Biochemist: The target is NrdH-redoxin from Bacillaceae: MEPVLFFTQPGCPPCAYAKNYFDEHNIPYTLKDIQKDAKAKKILMTKYDSYSTPTFVIGDQVIIGFNQERIMELLNIRD

The starting nanobody is: QVQLQESGGGLVQAGGSLRLSCAASGRTIGFYAIGWFRQAPGKEREFVATVYVSDGSTVYADFVKGRFTLSRDNAKNMVYLQMNSLKPEDTAVYYCGASVAYGDLPRERLYGYWGQGTQVTVSS

Modelled complex:
């Protein structure tokens, strides 16, 4: 399974929704809280050109927002 | 699959009104906001208005100035943009977009799903 980098922050309803989805489907991910981790926030903005959460990095693809169909396609998952 | 379909565009005289509709189908439960953007020939797509799915609150671009009203019908997964006091500069293709990201909703990059667009033409 492709490793998933999951950028999040507190008070982000779509982040909470995405995390619950990943947990319920046993999808492994590395969580980066951009409020608690200033280096993660800088990487998100500079390397991935994103100013929003959730943002997912899967292989070479950057997915801004929980686009469930696109993420499942990249992870080769059927729901 | 998620699909967004706009309708209600057309030709109208300055000062007139149009009501645009955006029908959302498929898996819509994860949408954070549904909004409208527009693009005139030779211009960048610009934000018009968006509505938060959770509580129905709205955000409007400054140029709207109370002329447009965004509303929704949750039972039908429909979002409506009532456009009044139309001006020739409102002429554009209007696109419906759905956001699944938290952030600055006027930014088009937050919207991961888009319709095909509907033409609005306002004659003088």
């Amino acid at each position: 399974m492709e490793p998933v980098l999951f950028f999040t922050q507190p008070g982000c309803p779509p982040c909470a929704y995405a995390k619950n989805y990943f947990d319920e489907h046993n999808i492994p991910y590395t969580l980066k809280d951009i409020q608690k981790d200033a280096k993660a926030k800088k990487i998100l903005m500079t390397k991935y050109d994103s100013y929003s959460t959730p943002t997912f990095v899967i292989g070479d693809q950057v997915i801004i927002g929980f686009n469930q169909e696109r993420i499942m396609e990249l992870l080769n998952i059927r729901d | 699959q998620v699909q967004l379909q706009e309708s209600g565009g057309g030709l109208v005289q300055a000062g007139g009104s149009l009501r645009l509709s955006c029908a959302a189908s498929g898996r819509t439960i994860g949408f954070y906001a549904i909004g409208w953007f527009r693009q005139a020939p030779g211009k960048e797509r610009e934000f018009v208005a968006t509505v938060y799915v959770s509580d129905g609150s709205t955000v409007y671009a400054d140029f709207v100035k109370g002329r447009f009203t965004l509303s929704r019908d949750n039972a039908k997964n429909m979002v409506y943009l009532q456009m009044n006091s139309l001006k020739p500069e409102d002429t554009a293709v209007y696109y419906c977009g759905a956001s699944v990201a938290y952030g600055d909703l006027p930014r088009e990059r937050l919207y991961g799903y888009w319709g095909q667009g509907t033409q609005v033409t306002v004659s003088s």

Structural biologist: Every structure and binding outcome here comes from computation, not from experiment.

Biochemist: What does I29->N + Y102->L do, numbering straight along the nanobody chain?

Structural biologist: I29 is in CDR1 and Y102 in CDR3. Neither has known contacts, because the starting nanobody, our template, cannot be placed reliably on the target. Predicted affinity is lower. The variant's placement is also uncertain, so contacts offer no explanation.

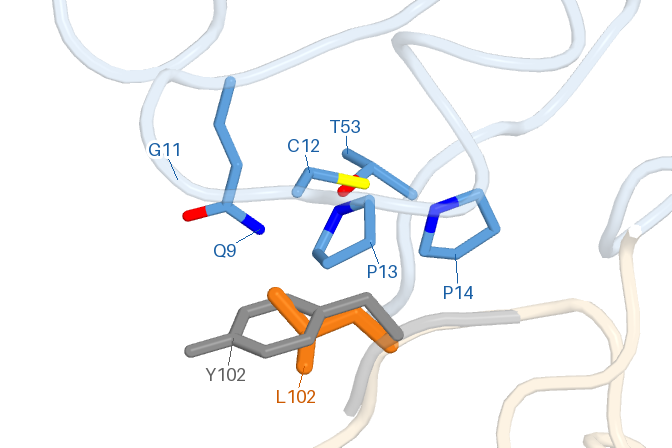
Y102->L near target Q9, C12 and P13, with the old side chain gray, the new one orange and target residues blue. Dashes in these pictures mark polar contacts in a single prediction; some don't hold up in repeat predictions, and the text doesn't count them.

Biochemist: What about V100->L + Y113->F, both in CDR3?

Structural biologist: Neither template residue has an established partner. The predicted effect is negative. Leucine lengthens a hydrophobic side chain and phenylalanine drops a hydroxyl, but no dependable complex emerges.

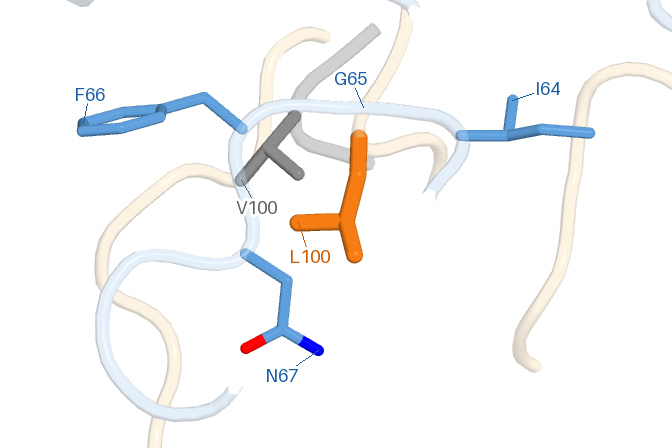
V100->L with target I64, G65, F66 and N67.

Biochemist: And Y102->W + R107->G?

Structural biologist: What these CDR3 residues touch in the template is unknown. The variant is less likely to bind, by the model. It enlarges a ring and trades a positive charge for flexibility, and its position stays unresolved.

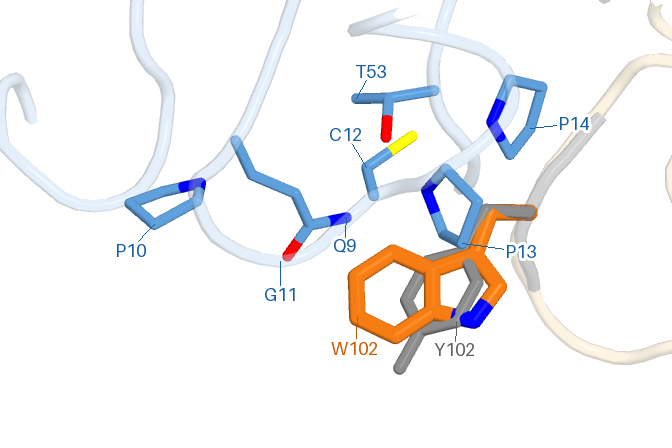
Y102->W beside target Q9, C12, P13, P14 and T53.

Biochemist: How does R27->H + G30->L fare?

Structural biologist: Both lie in CDR1, with no contacts to go on. This is expected to be a weaker binder. Leucine restricts the backbone more than glycine, and histidine is mostly uncharged, but without a settled complex I cannot tie either to the result.

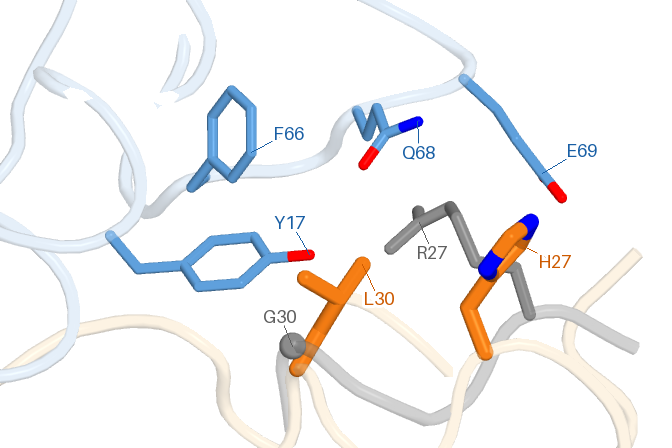
R27->H + G30->L with target Y17, F66, Q68 and E69.

Biochemist: Suppose CDR3 gets A101->L + Y113->V.

Structural biologist: The alanine and tyrosine have no defined place on the target. The pair is predicted to impair binding. Bulk is added at one site and removed at the other, and the docking remains doubtful.

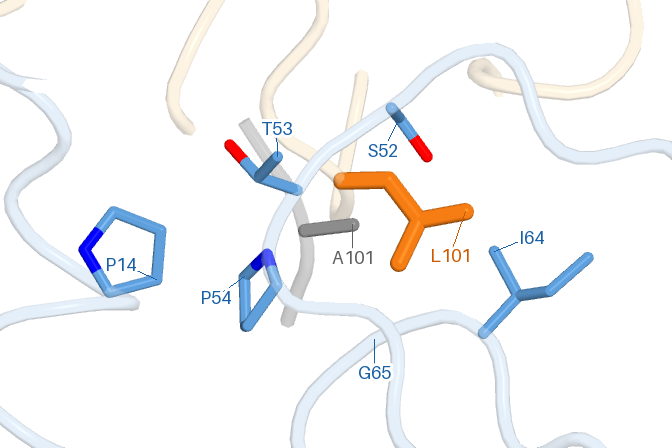
A101->L among target P14, S52, T53, P54, I64 and G65.

Biochemist: What happens with V100->I + R109->P?

Structural biologist: Neither CDR3 residue has a partner I can name. Predicted affinity comes out lower. Isoleucine keeps valine's branching near the backbone, while proline removes a charge and constrains the loop. No trustworthy contacts appear.

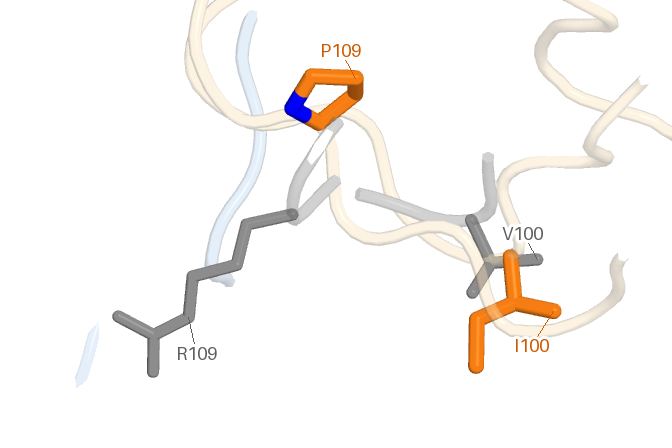
V100->I + R109->P, with the old binder laid onto the new pose and no target residue close enough to draw.

Biochemist: How about I29->T + Y32->L in CDR1?

Structural biologist: Their contacts in the template are undetermined. By the model, the variant is less likely to bind. Both side chains shrink and an aromatic ring goes, but the complex is too uncertain to reveal a cause.

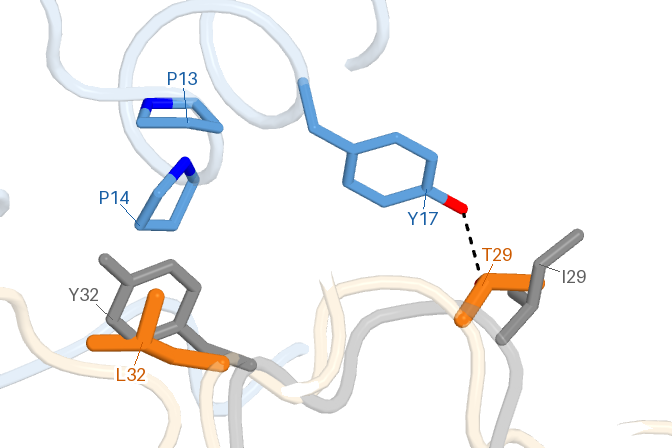
I29->T + Y32->L near target P13, P14 and Y17.

Biochemist: And replacing two tyrosines, Y32->K + Y113->H?

Structural biologist: One is in CDR1 and one in CDR3, neither with a known target neighbor. The effect is predicted to be negative. These more polar replacements leave the nanobody without a clear site.

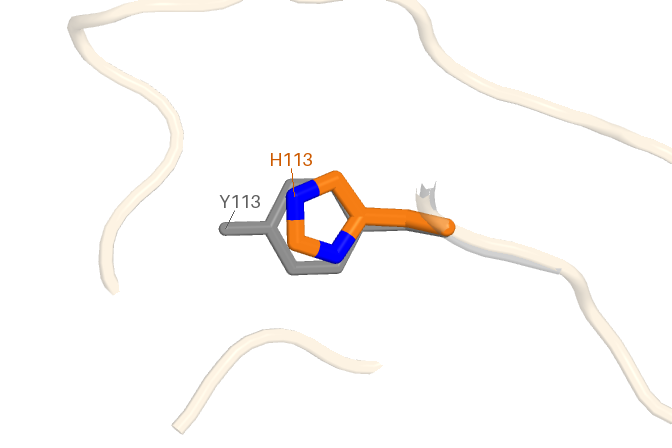
Y113->H, with the old binder laid onto the new pose and no target residue within drawing range.

Biochemist: What comes of A101->L + Y102->P?

Structural biologist: These adjacent CDR3 residues have no assignable contacts. A weaker binder is expected. Proline removes both an aromatic ring and a backbone hydrogen-bond donor, which might matter, though the variant has no credible placement either.

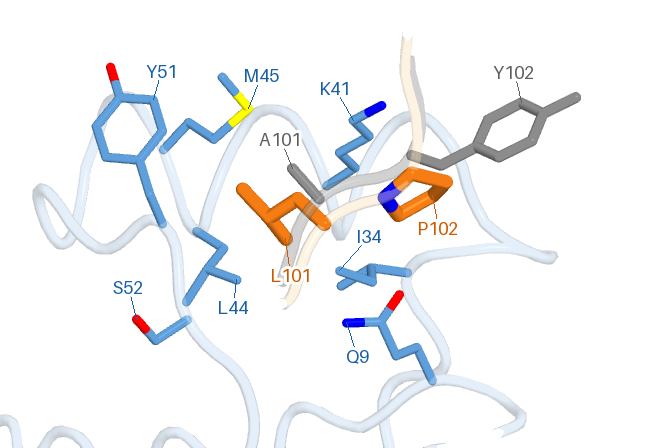
A101->L + Y102->P, with the old binder laid onto the new pose, near target Q9, I34, L44, M45 and Y51.

Biochemist: What about A101->N + R109->V?

Structural biologist: Again the template tells us nothing about their partners. These CDR3 substitutions are predicted to impair binding. One adds an amide and the other removes a charge, and how the proteins meet remains unclear.

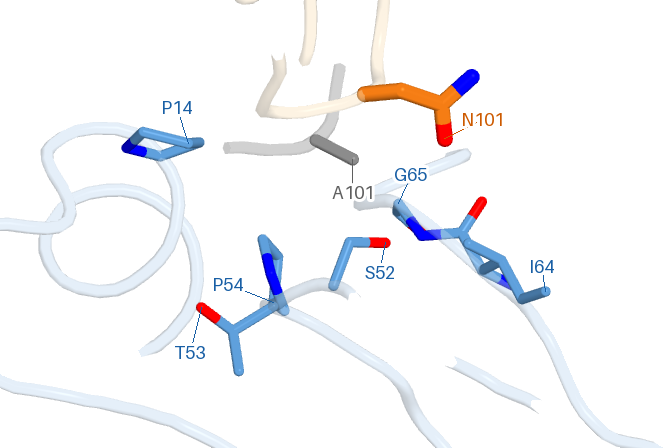
A101->N with target P14, S52, T53, I64 and G65.

Biochemist: How does V100->Y + R109->E turn out?

Structural biologist: Both start without defined contacts. Predicted affinity is lower. A large ring and a charge reversal arrive together in CDR3, and with no firm geometry I cannot separate their effects.

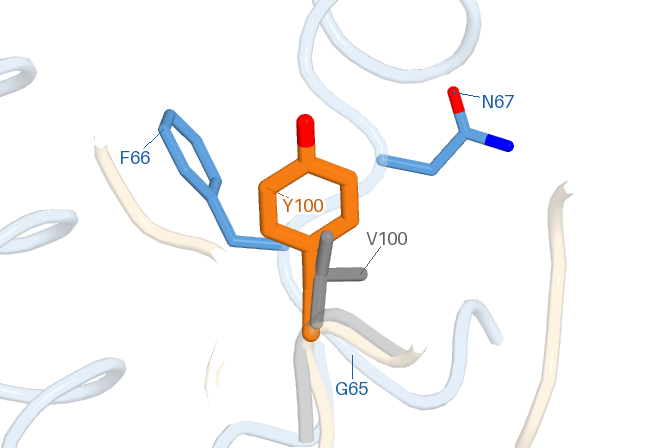
V100->Y beside target G65, F66 and N67.

Biochemist: And Y102->F + Y113->R?

Structural biologist: Neither CDR3 tyrosine can be located against the target. The model makes this variant less likely to bind. Losing a hydroxyl and adding a positive charge produces no convincing arrangement, so the starting sequence remains the template.

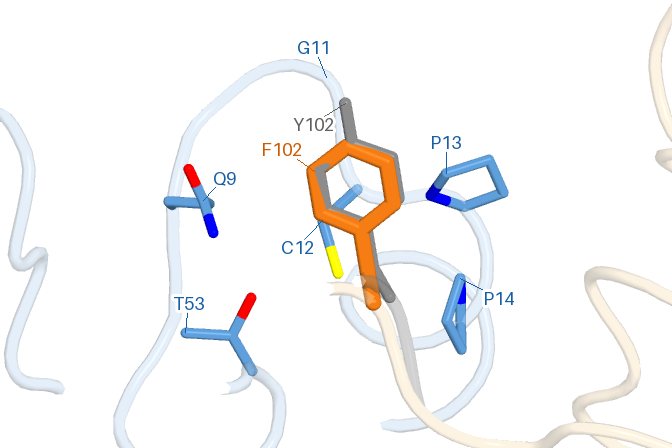
Y102->F near target Q9, C12, P13 and T53.

Biochemist: What does V100->M + D104->G do?

Structural biologist: Both are CDR3 residues with no established contacts. Predicted affinity is much higher, and this variant becomes the template.

A defined complex now appears. M100 rests against the target's P14, Y17 and F66, and its backbone hydrogen-bonds to the backbone of F66. G104 just brushes target Y51 and S52. Flexible, unbranched methionine plausibly molds itself to those nonpolar rings, while glycine may let the loop turn and removes a negative charge from a site that includes target D49. I cannot divide the credit: leucine, isoleucine and tyrosine at 100 each came with a different second substitution, and all kept D104.

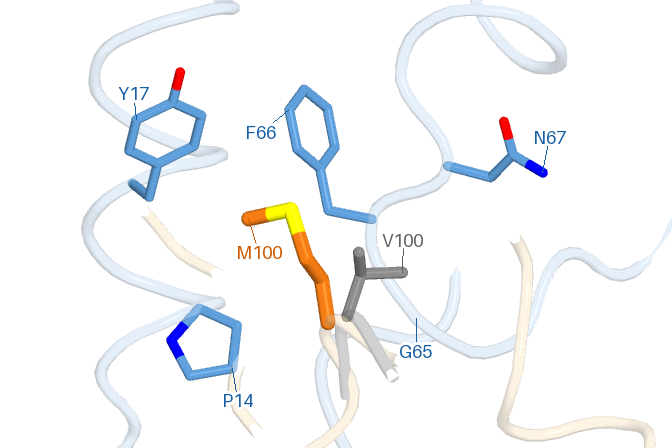
V100->M with target P14, Y17, G65, F66 and N67.

Biochemist: On that template, what about A101->S + Y113->L?

Structural biologist: In CDR3, A101 lightly touches target P14, S52, T53, I64 and G65. Y113 lies against target N67 and E69, hydrogen-bonding to E69 and to the backbone of Q68. The predicted effect is strongly negative, so the template stays.

The defined complex is lost. Leucine cannot make tyrosine's side-chain hydrogen bonds, and serine may bring a hydroxyl into a close space with no partner for it. Either or both could be responsible.

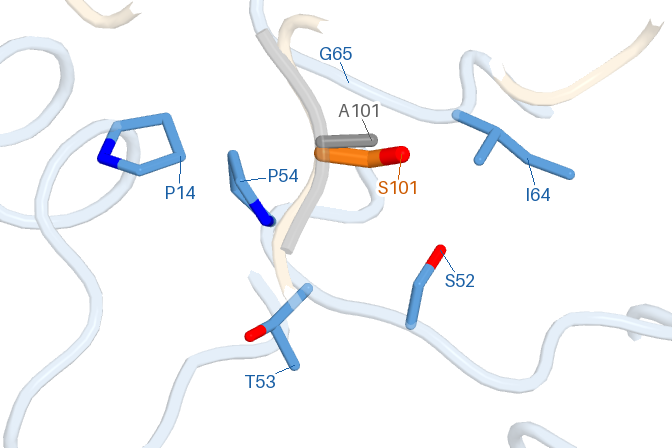
A101->S among target P14, S52, T53, P54, I64 and G65.

Biochemist: What happens with G112->D + Y113->K?

Structural biologist: The backbone of G112, also in CDR3, hydrogen-bonds to target N67, and Y113 has those contacts with N67, Q68 and E69. This is expected to be a stronger binder, and it becomes the template.

D112 only grazes N67, while K113 forms a salt bridge with target E69. CDR1 shifts its contacts too. R27 loses its packing against target Q68 and its own salt bridge with E69, and Y32 leaves target P14. Meanwhile T28 settles against target Y17, and F31 against P13 and Y17. Lysine may take over the pairing with E69 and free CDR1 to cover that nonpolar patch. That is an inference about the pair, and arginine at 113 gave no gain alongside Y102->F in the starting sequence.

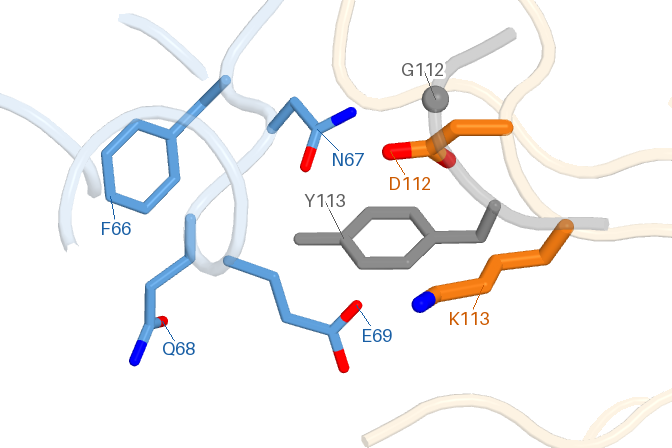
G112->D + Y113->K with target F66, N67, Q68 and E69.

Biochemist: How does G30->D + P106->R fare?

Structural biologist: Neither G30 in CDR1 nor P106 in CDR3 touches the target consistently. The variant is far less likely to bind, by the model, and is not carried forward.

The new residues make no lasting contacts either, but others suffer. T28 comes off target Y17, R107 loses its hydrogen bond to the backbone of target D49, and L110 leaves target S52. Glycine allows unusual backbone angles and proline limits them, so replacing them may reshape the loops that present those residues.

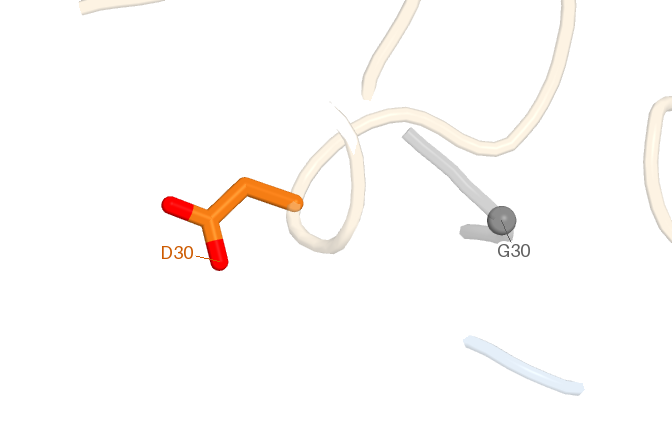
G30->D, with the old binder laid onto the new pose and no target residue near enough to show.

Biochemist: And S99->I + R107->K in CDR3?

Structural biologist: S99 has no persistent target contact. R107 forms a salt bridge with target D49, hydrogen-bonds to its backbone and lies against target Y51. The substitutions are predicted to impair binding, so the template is unchanged.

I99 reaches target G65. K107 keeps the salt bridge but loses the other two interactions. Elsewhere, F31 and Y102 gain contact with target P14, and the binder's S54 with P13, but Y102 loses its packing on target Q9 and P13, and L110 on S52. Arginine's flat, multi-donor tip probably suits this spot better than lysine's amine, although isoleucine may also displace the loop.

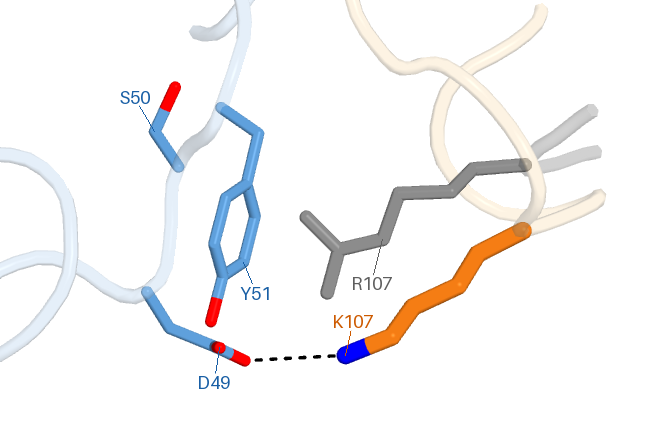
R107->K with target D49, S50 and Y51.

Biochemist: Which design is best overall?

Structural biologist: The one carrying V100->M + D104->G + G112->D + Y113->K. Its predicted affinity is much higher than the starting nanobody's, though the modelled interface is only moderately certain. Its sequence is: QVQLQESGGGLVQAGGSLRLSCAASGRTIGFYAIGWFRQAPGKEREFVATVYVSDGSTVYADFVKGRFTLSRDNAKNMVYLQMNSLKPEDTAVYYCGASMAYGGLPRERLYDKWGQGTQVTVSS

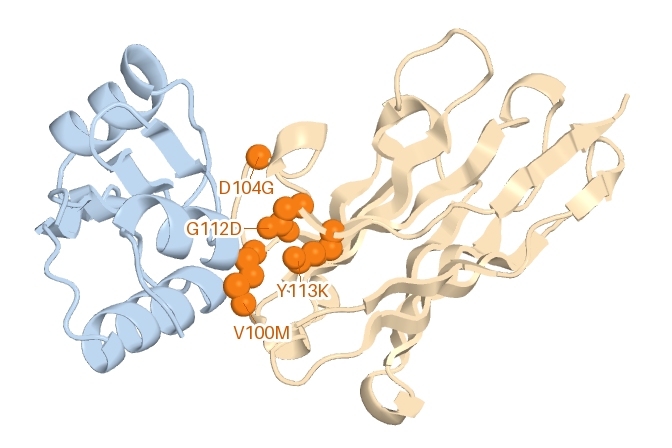
The whole final complex, with the target pale blue, the binder pale orange and side chains that differ from the start as orange spheres.

Biochemist: So what does this target want from a binder?

Structural biologist: The predictions favor nonpolar cover for the target's P13, P14, Y17 and F66, supplied by flexible M100 and aromatic F31, with T28 also against Y17. Aromatic Y102 lies along target Q9, C12 and P13, and hydrophobic L110 against S52 and I64. CDR3 adds backbone hydrogen bonds, from M100 to target F66, Y102 to T53 and G103 to S52.

They also favor positive side chains facing the target's acids: R107 and R109 for D49, and K113 for E69. Arginine appears preferable at 107, where it also engages target Y51. The favored loops keep small residues at 101 and 104, and retain G30 and P106 even though these make no steady contact.

The changes to avoid, by the model, are those that lose the charges at 107 and 109, leave target E69 without a polar partner, enlarge A101, or replace the glycine and proline that seem to shape the loops. Every substitution comes in a pair, so these preferences remain inferences for any single position.